The target was the bacterial L factor.

Target sequence: MLKNALATLAQAQEESLGDNKPADDLLNLEGLDRDMAFKLAARGVCTLEDLADQGIDDLADIEGLTDEKAGELIMAARNICWFGDEA

Starting nanobody, numbered sequentially along the chain: QVQLVESGGGLVQPGGSLRLSCAASGSTGWIYTMGWYRQAPGEQRESVASMYSNGNTEYADSVKGRFTISRDNAKNTVALQMNSLKPEDTAVYYCHALVLLRRGNEDYWGQGTQVTVSS

Predicted complex (target, then binder):
Amino acid sequence: MLKNALATLAQAQEESLGDNKPADDLLNLEGLDRDMAFKLAARGVCTLEDLADQGIDDLADIEGLTDEKAGELIMAARNICWFGDEA
Amino acid sequence: QVQLVESGGGLVQPGGSLRLSCAASGSTGWIYTMGWYRQAPGEQRESVASMYSNGNTEYADSVKGRFTISRDNAKNTVALQMNSLKPEDTAVYYCHALVLLRRGNEDYWGQGTQVTVSS
């Protein structure tokens, strides 16, 4: 009977959630450099949809990211994801 | 909830000046843009001037060089200095704020203040 081992594996997986990578749409966002894209992904913000869902407070304390720049990036993501009729 | 409080409208002669002020209060989240729209009788509401959180500004072509938007970040306040006023500037002027929230934007509007430019 190994159900305790399976529960332990599930908890270890939860503790090892760190290897997030930015998706191509996030990497291609104008105004977002590659280093910042990886910082966002490390916090679980991997796609433009993820970025569009953030508020400024969710991106607080990311080194190198001012509130003003965060707002610009969030709005750029929203314009693409929510209002994306620009051709 | 954001509340916008406007002041400074009135009656002025052509060539005159007015200064509008707008203060945001309440539970605001993060204000991305504050600015001014106007609406003359029988016309659609149009953007006049906007101040972005990064300090960038935008103006309608009809007011460039005559109107200046400025802000006081400590008070979440924007002002619109209106110089060289023309009868065509007669309208109700509305303060507007766009607030970035988690998972959405919200638009907030003031009550409007009348500006009348007439001899």

All structures and effects on binding described here were computed, and none has been tested by experiment.

The first mutant carried Leu98→Pro in the nanobody's CDR3, where the leucine only grazed the target's Met75. Predicted affinity decreased sharply, and the mutant could not be placed reliably on the target. Proline restricts the backbone and has no amide hydrogen to donate, so it may have disturbed the base of the loop.

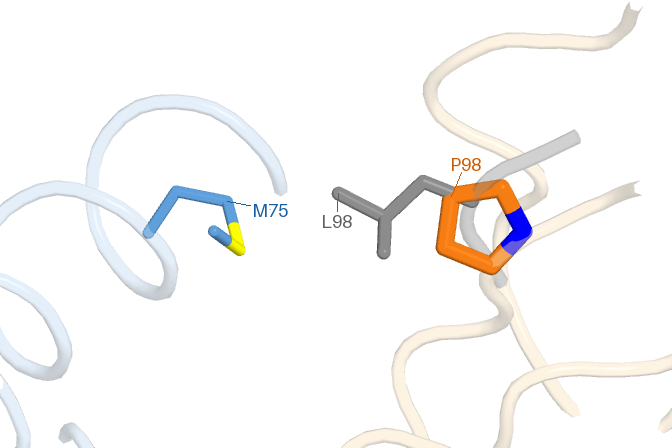
Leu98→Pro near the target's Met75, with the old side chain in gray, the new one in orange and target residues in blue. Throughout, dashed lines are the polar contacts of just the one model drawn; the text follows the consensus of the predictions, so the two can differ.

Ser53→Lys/Leu100→Ala/Leu101→Tyr changed CDR2 and CDR3 together. Ser53 had brushed the target's Glu68, Leu100 had rested against its Gly71 and Met75, and the backbone of Leu101 had hydrogen-bonded to its Arg78. The modelled interface deteriorated badly, leaving no trustworthy pose. Trimming Leu100 to alanine could have removed useful hydrophobic packing, but either of the other substitutions might also have been responsible.

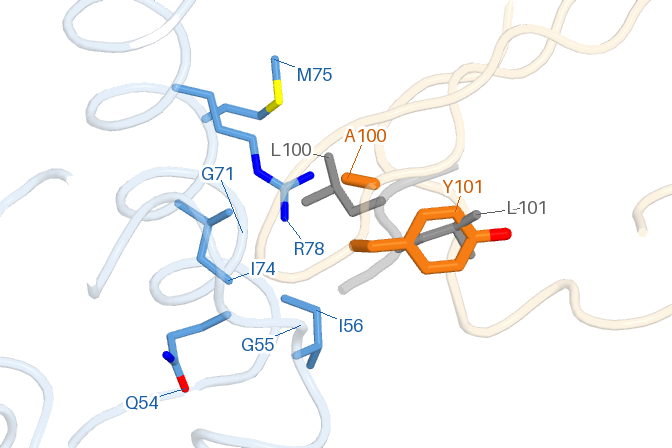
Leu100→Ala and Leu101→Tyr laid onto the earlier design's pose, with target residues including Gly71, Met75 and Arg78.

Ser53→Thr added just a methyl group to the serine at the edge of the target's Glu68. Predicted affinity fell steeply, and no convincing binding arrangement emerged. So faint a contact hardly explained the result. Perhaps the branched side chain did not suit the local shape of CDR2.

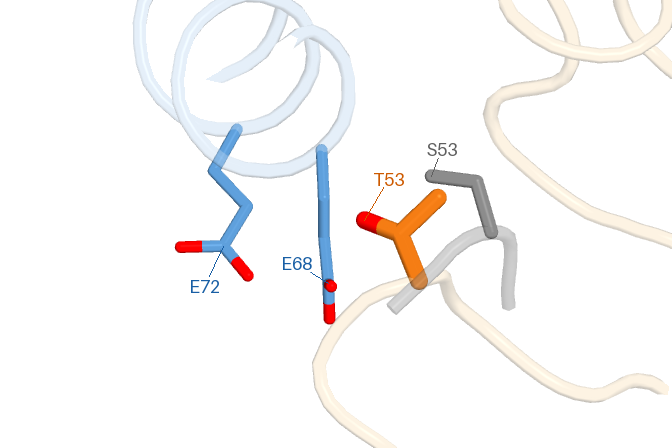
Ser53→Thr beside the target's Glu68 and Glu72.

Thr28→Asp introduced a negative charge in CDR1, replacing a threonine that had no consistent contact with the target. Predicted affinity increased, and this mutant became the best design so far. The aspartate made no lasting contact either, so the contacts offered no explanation, though an indirect effect on the loop was possible.

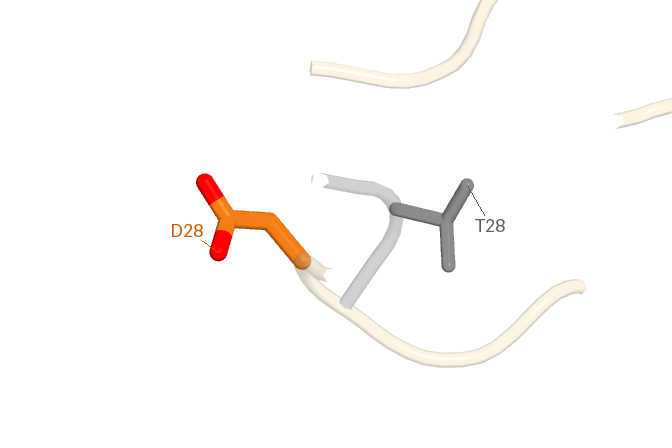
Thr28→Asp, with no target residue near enough to be drawn.

Trp30→Tyr/Tyr32→Phe/Tyr52→Lys was built on that design. In CDR1, Trp30 had lain across the target's Ile56, Asp67, Glu68 and Gly71, and Tyr32 against its Met75, while Tyr52 in CDR2 had no regular partner. The modelled interface improved, and all three substitutions were carried forward. The smaller Tyr30 kept to Ile56 and Asp67, Phe32 spread over Gly71, Glu72 and Met75, and Lys52 stayed clear of the target. Glycine leaves an exposed patch on a helix that a flat ring can cover, so the aromatics may have shared this surface more comfortably, although no single substitution could be credited.

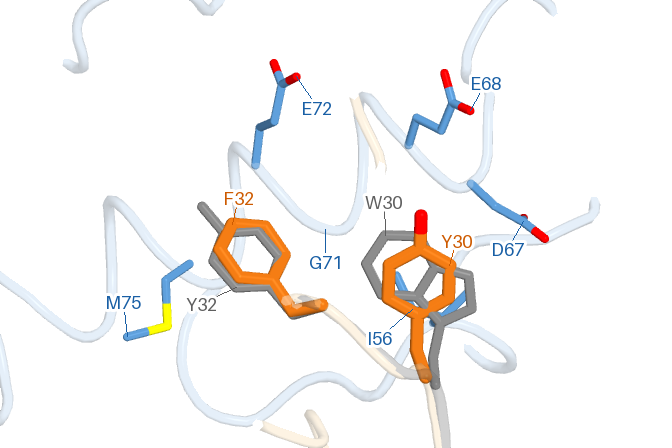
Trp30→Tyr and Tyr32→Phe with the target's Ile56, Asp67, Glu68, Gly71, Glu72 and Met75.

Next came Ser53→Arg/Arg103→His. The serine sat at the fringe of the target's Glu68, and Arg103 in CDR3 leaned on the target's Asp53, joined to it by a hydrogen bond between their backbones. Predicted affinity decreased relative to the best design so far. His103 preserved those interactions and added another hydrogen bond to Asp53, the nanobody's Leu100 picked up contact with Met75, and Arg53 still only skimmed Glu68. The added contacts did not account for the decline, which could have come from either substitution.

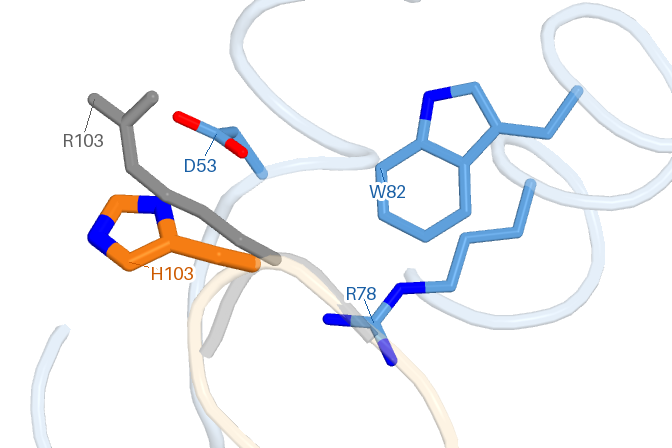
Arg103→His with the target's Asp53, Arg78 and Trp82.

In Glu58→Asp/Gly104→Ala, the CDR2 glutamate had no stable contact with the target, while the CDR3 glycine hydrogen-bonded through its backbone to the target's Arg78. Predicted affinity rose, making this the best design so far. The nanobody's new Asp58 remained unengaged, Ala104 kept the backbone bond, and neighboring Asn105 now packed against the target's Met75. Alanine is less flexible than glycine and may have steadied the loop, but its effect could not be separated from that of the aspartate.

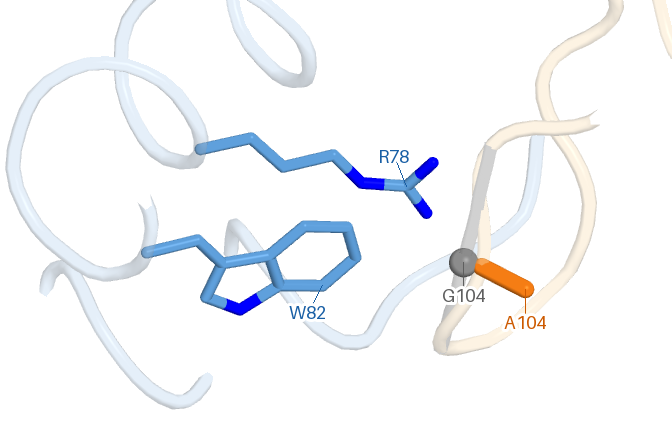
Gly104→Ala near the target's Arg78 and Trp82.

Phe32→Ile/Leu100→Gln/Ala104→Trp altered the ring covering the target's Gly71, Glu72 and Met75, the leucine on its Gly71, and the alanine bonded to its Arg78. The modelled interface deteriorated severely, and the nanobody's position became uncertain. Losing a flat ring, placing a polar amide on a nonpolar patch and forcing a bulky indole into the loop were all plausible causes.

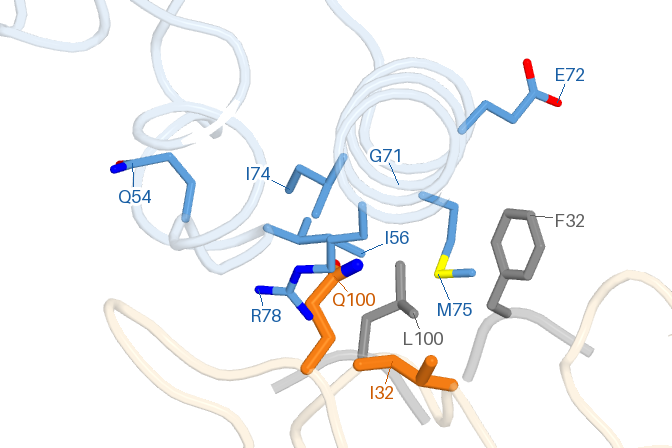
Leu100→Gln and Phe32→Ile with target residues including Gly71, Glu72, Ile74 and Met75.

Asn105→Asp put a charge on the CDR3 residue that touched the target's Met75 and hydrogen-bonded to its Arg78. Predicted affinity went down. Asp105 still met Met75 and now formed a salt bridge with Arg78. That pairing may not have repaid the cost of drawing a carboxylate out of water next to a hydrophobic side chain, particularly on a target that is acidic overall.

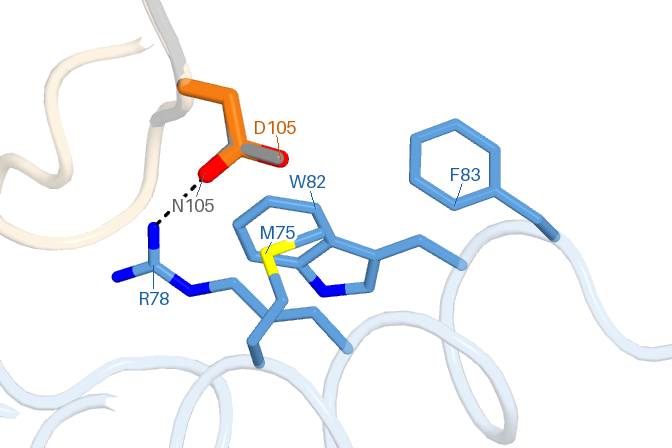
Asn105→Asp among the target's Met75, Arg78, Trp82 and Phe83.

Arg102→Glu/Arg103→Phe replaced both CDR3 arginines. Arg102 had formed a salt bridge with the target's Asp58, and Arg103 had packed against its Asp53 with a backbone hydrogen bond. The modelled interface deteriorated. Phe103 retained the interactions with Asp53, but Glu102 brought a negative charge close to the target's Asp58, and the nanobody's Asn105 lost touch with Met75. Turning attraction into repulsion was the likeliest cause, though it was not tested alone.

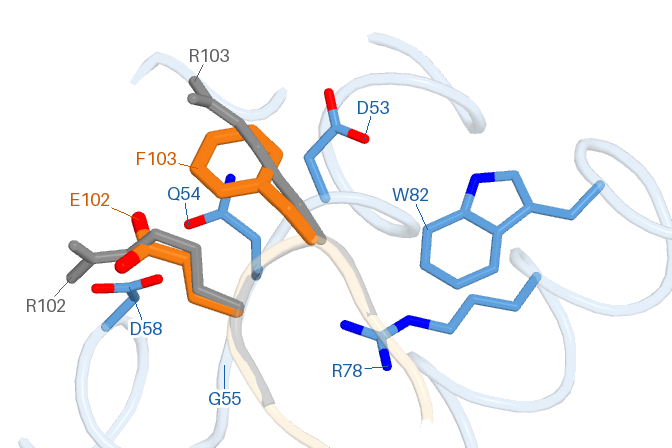
Arg102→Glu and Arg103→Phe with target residues including Asp53 and Asp58.

Tyr30→Thr/Leu100→Phe shrank the residue lying on the target's Ile56 and Asp67 and enlarged the one on its Gly71. A large decrease in predicted affinity followed. Thr30 hydrogen-bonded to Asp67 but no longer reached Ile56. Phe100 contacted the target's Ile56, Gly71, Ile74 and Met75, adding a backbone bond to Ile56. Elsewhere, the nanobody's Ser53 settled against Glu68, while its Asn54 and Asn105 lost their packing on Glu72 and Met75, respectively. The larger ring may have gained its contacts by shifting the rest of the nanobody, or the missing tyrosine may have been the greater cost.

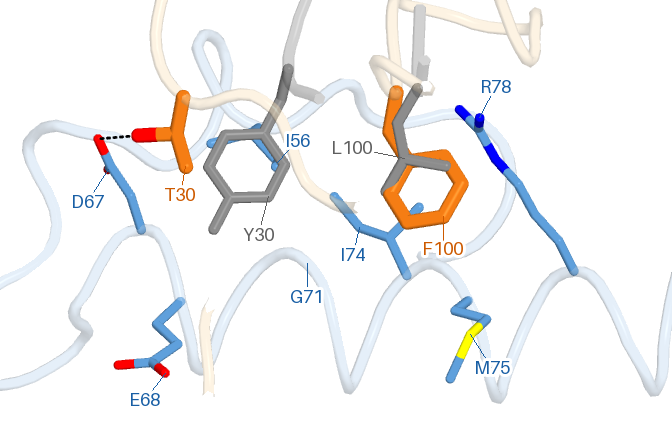
Leu100→Phe and Tyr30→Thr with target residues including Ile56, Asp67, Gly71, Ile74 and Met75.

Ser53→Asp/Asn105→Ser changed the serine bordering the target's Glu68 and the asparagine spanning its Met75 and Arg78. Predicted affinity dropped substantially. Asp53 of the nanobody made only glancing contact with Glu68, and Ser105 held the hydrogen bond to Arg78 but fell short of Met75. Both an acid near another acid and the lost packing could have contributed.

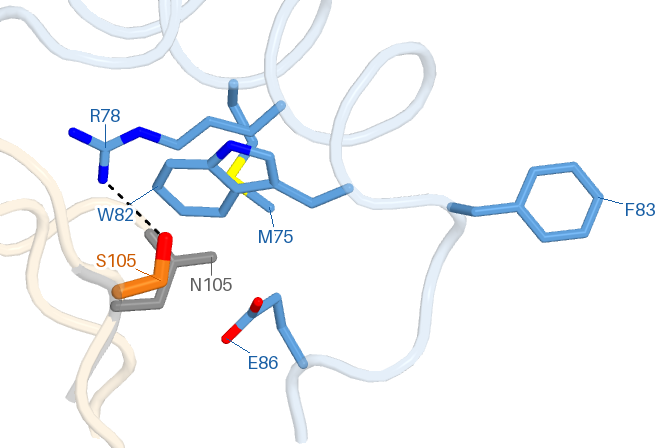
Asn105→Ser with the target's Met75, Arg78, Trp82, Phe83 and Glu86.

Phe32→Ile was then made alone, removing the ring that lay over the target's Gly71, Glu72 and Met75. The modelled interface deteriorated markedly. Ile32 reached only Met75, and the nanobody's Asn54 no longer packed against Glu72, although its Leu100 gained contact with the target's Gly55, Ile74 and Arg78. Hydrophobicity was apparently not enough here, probably because a branched side chain could not cover the helix as a ring did.

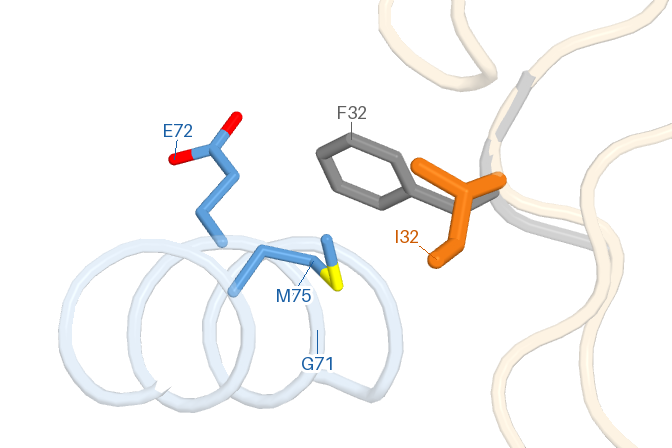
Phe32→Ile facing the target's Gly71, Glu72 and Met75.

Ser53→Arg, also on its own, placed a long, positive side chain where serine had just reached the target's Glu68. Predicted affinity declined. Despite the opposite charges, the arginine formed no salt bridge and its contact stayed marginal. This substitution could therefore have accounted for the earlier decline of Ser53→Arg/Arg103→His. Together with the threonine result, it suggested that a small side chain fitted best, for reasons the contacts did not reveal.

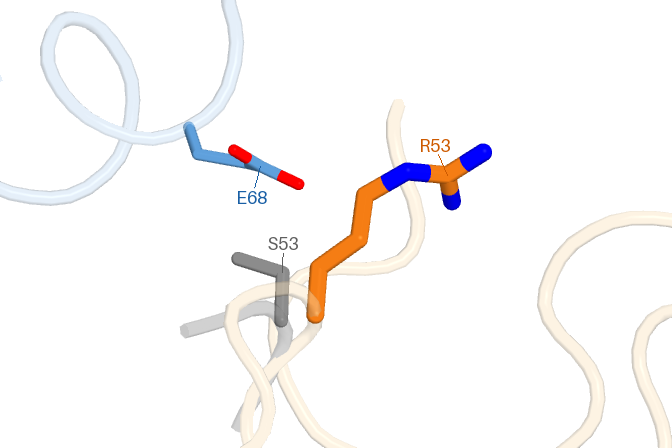
Ser53→Arg next to the target's Glu68.

Phe32→Tyr/Thr33→Ile restored a hydroxyl to the ring on the target's Gly71, Glu72 and Met75, and changed an adjacent threonine that had no persistent contact. Predicted affinity was essentially unchanged, and the best design so far was retained. Tyr32 covered Gly71 and Met75 but not Glu72, while Ile33 stayed out of the interface. Unless the two substitutions offset each other, either aromatic ring seemed acceptable at position 32.

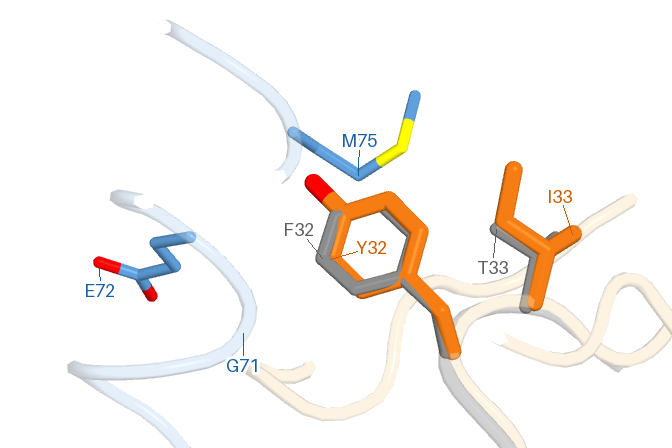
Phe32→Tyr and Thr33→Ile with the target's Gly71, Glu72 and Met75.

Phe32→Leu offered another nonpolar side chain to the same stretch of the target, Gly71, Glu72 and Met75. Predicted affinity decreased greatly. Like isoleucine, leucine kept only the contact with Met75. The two branch at different carbons, so their shared outcome pointed to the missing flat ring as the likely cause.

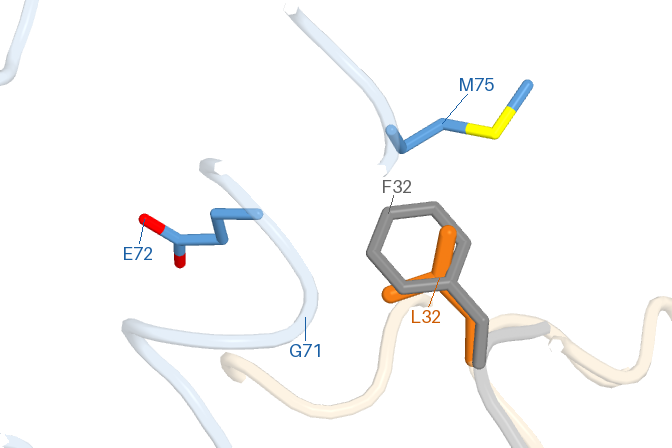
Phe32→Leu opposite the target's Gly71, Glu72 and Met75.

Tyr30→Trp/Ala104→Gly/Asn105→Thr returned two positions to their starting residues and changed a third. Tyr30 had rested on the target's Ile56 and Asp67, the backbone of Ala104 had bonded to its Arg78, and Asn105 had engaged both Met75 and Arg78. The modelled interface deteriorated drastically, with no dependable pose to inspect. The reversions may have undone earlier gains, and threonine may have been a poor stand-in for asparagine, but these effects could not be told apart.

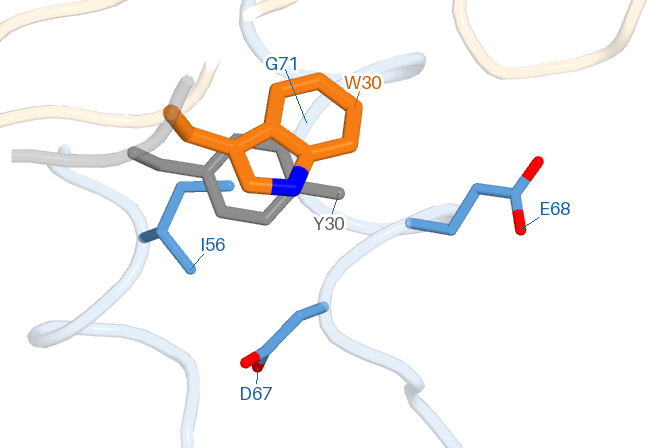
Tyr30→Trp with the target's Ile56, Asp67, Glu68 and Gly71.

Asn105→Leu swapped the amide that touched the target's Met75 and hydrogen-bonded to its Arg78 for a nonpolar group of similar size. Predicted affinity was lower. Leu105 packed against the target's Met75 and Phe83 but gave up the hydrogen bond, and the nanobody's Leu100 moved from Gly71 to Ile74 and Arg78. The extra hydrophobic contact apparently did not make up for these changes.

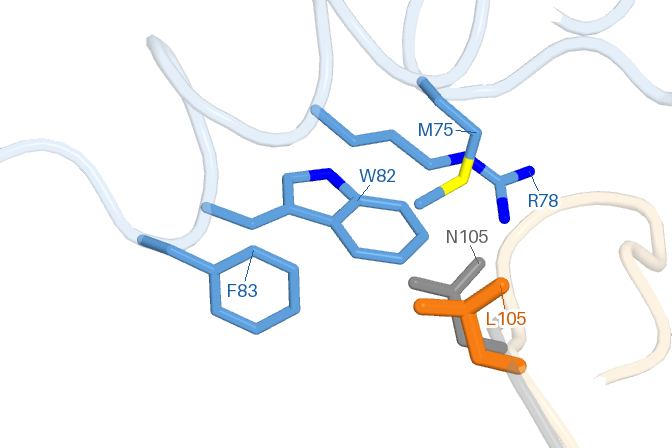
Asn105→Leu amid the target's Met75, Arg78, Trp82 and Phe83.

The best design overall carried Thr28→Asp/Trp30→Tyr/Tyr32→Phe/Tyr52→Lys/Glu58→Asp/Gly104→Ala. Its predicted affinity was far higher than that of the starting nanobody, and its interface was modelled with confidence.

Final sequence: QVQLVESGGGLVQPGGSLRLSCAASGSDGYIFTMGWYRQAPGEQRESVASMKSNGNTDYADSVKGRFTISRDNAKNTVALQMNSLKPEDTAVYYCHALVLLRRANEDYWGQGTQVTVSS

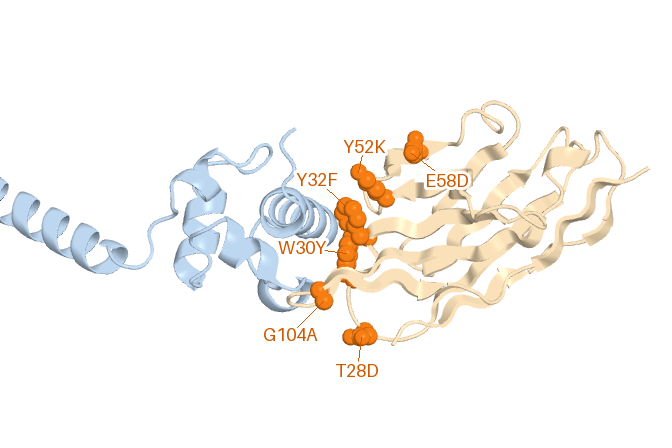
The final complex, with the target in pale blue, the nanobody in pale orange and the side chains that differ from the start as orange spheres.

The predictions favored a binder that covered the target's helix around Gly71, Glu72 and Met75 with an aromatic ring at position 32, either phenylalanine or probably tyrosine. Beside it, the nanobody's Tyr30 lay on the target's Ile56 and Asp67, Leu100 on Gly71, and Asn54 hydrogen-bonded to Glu72. Mutants that replaced Leu100 all fared much worse, though each carried other substitutions too.

In CDR3, the favored arrangement paired a positive Arg102 with the target's Asp58. It also used backbone hydrogen bonds, from position 103 to the target's Asp53 and from Leu101 and the small Ala104 to its Arg78. Position 105 did best with asparagine, a neutral, polar side chain able to pack against Met75 while bonding to Arg78.

The predictions argued against aliphatic residues at nanobody position 32, proline at 98, aspartate or leucine at 105, any of the tested replacements for Ser53 and, less directly, a negative charge at 102. Extra contacts alone were a poor guide, since several mutants gained a salt bridge, a hydrogen bond or more packing and still lost predicted affinity.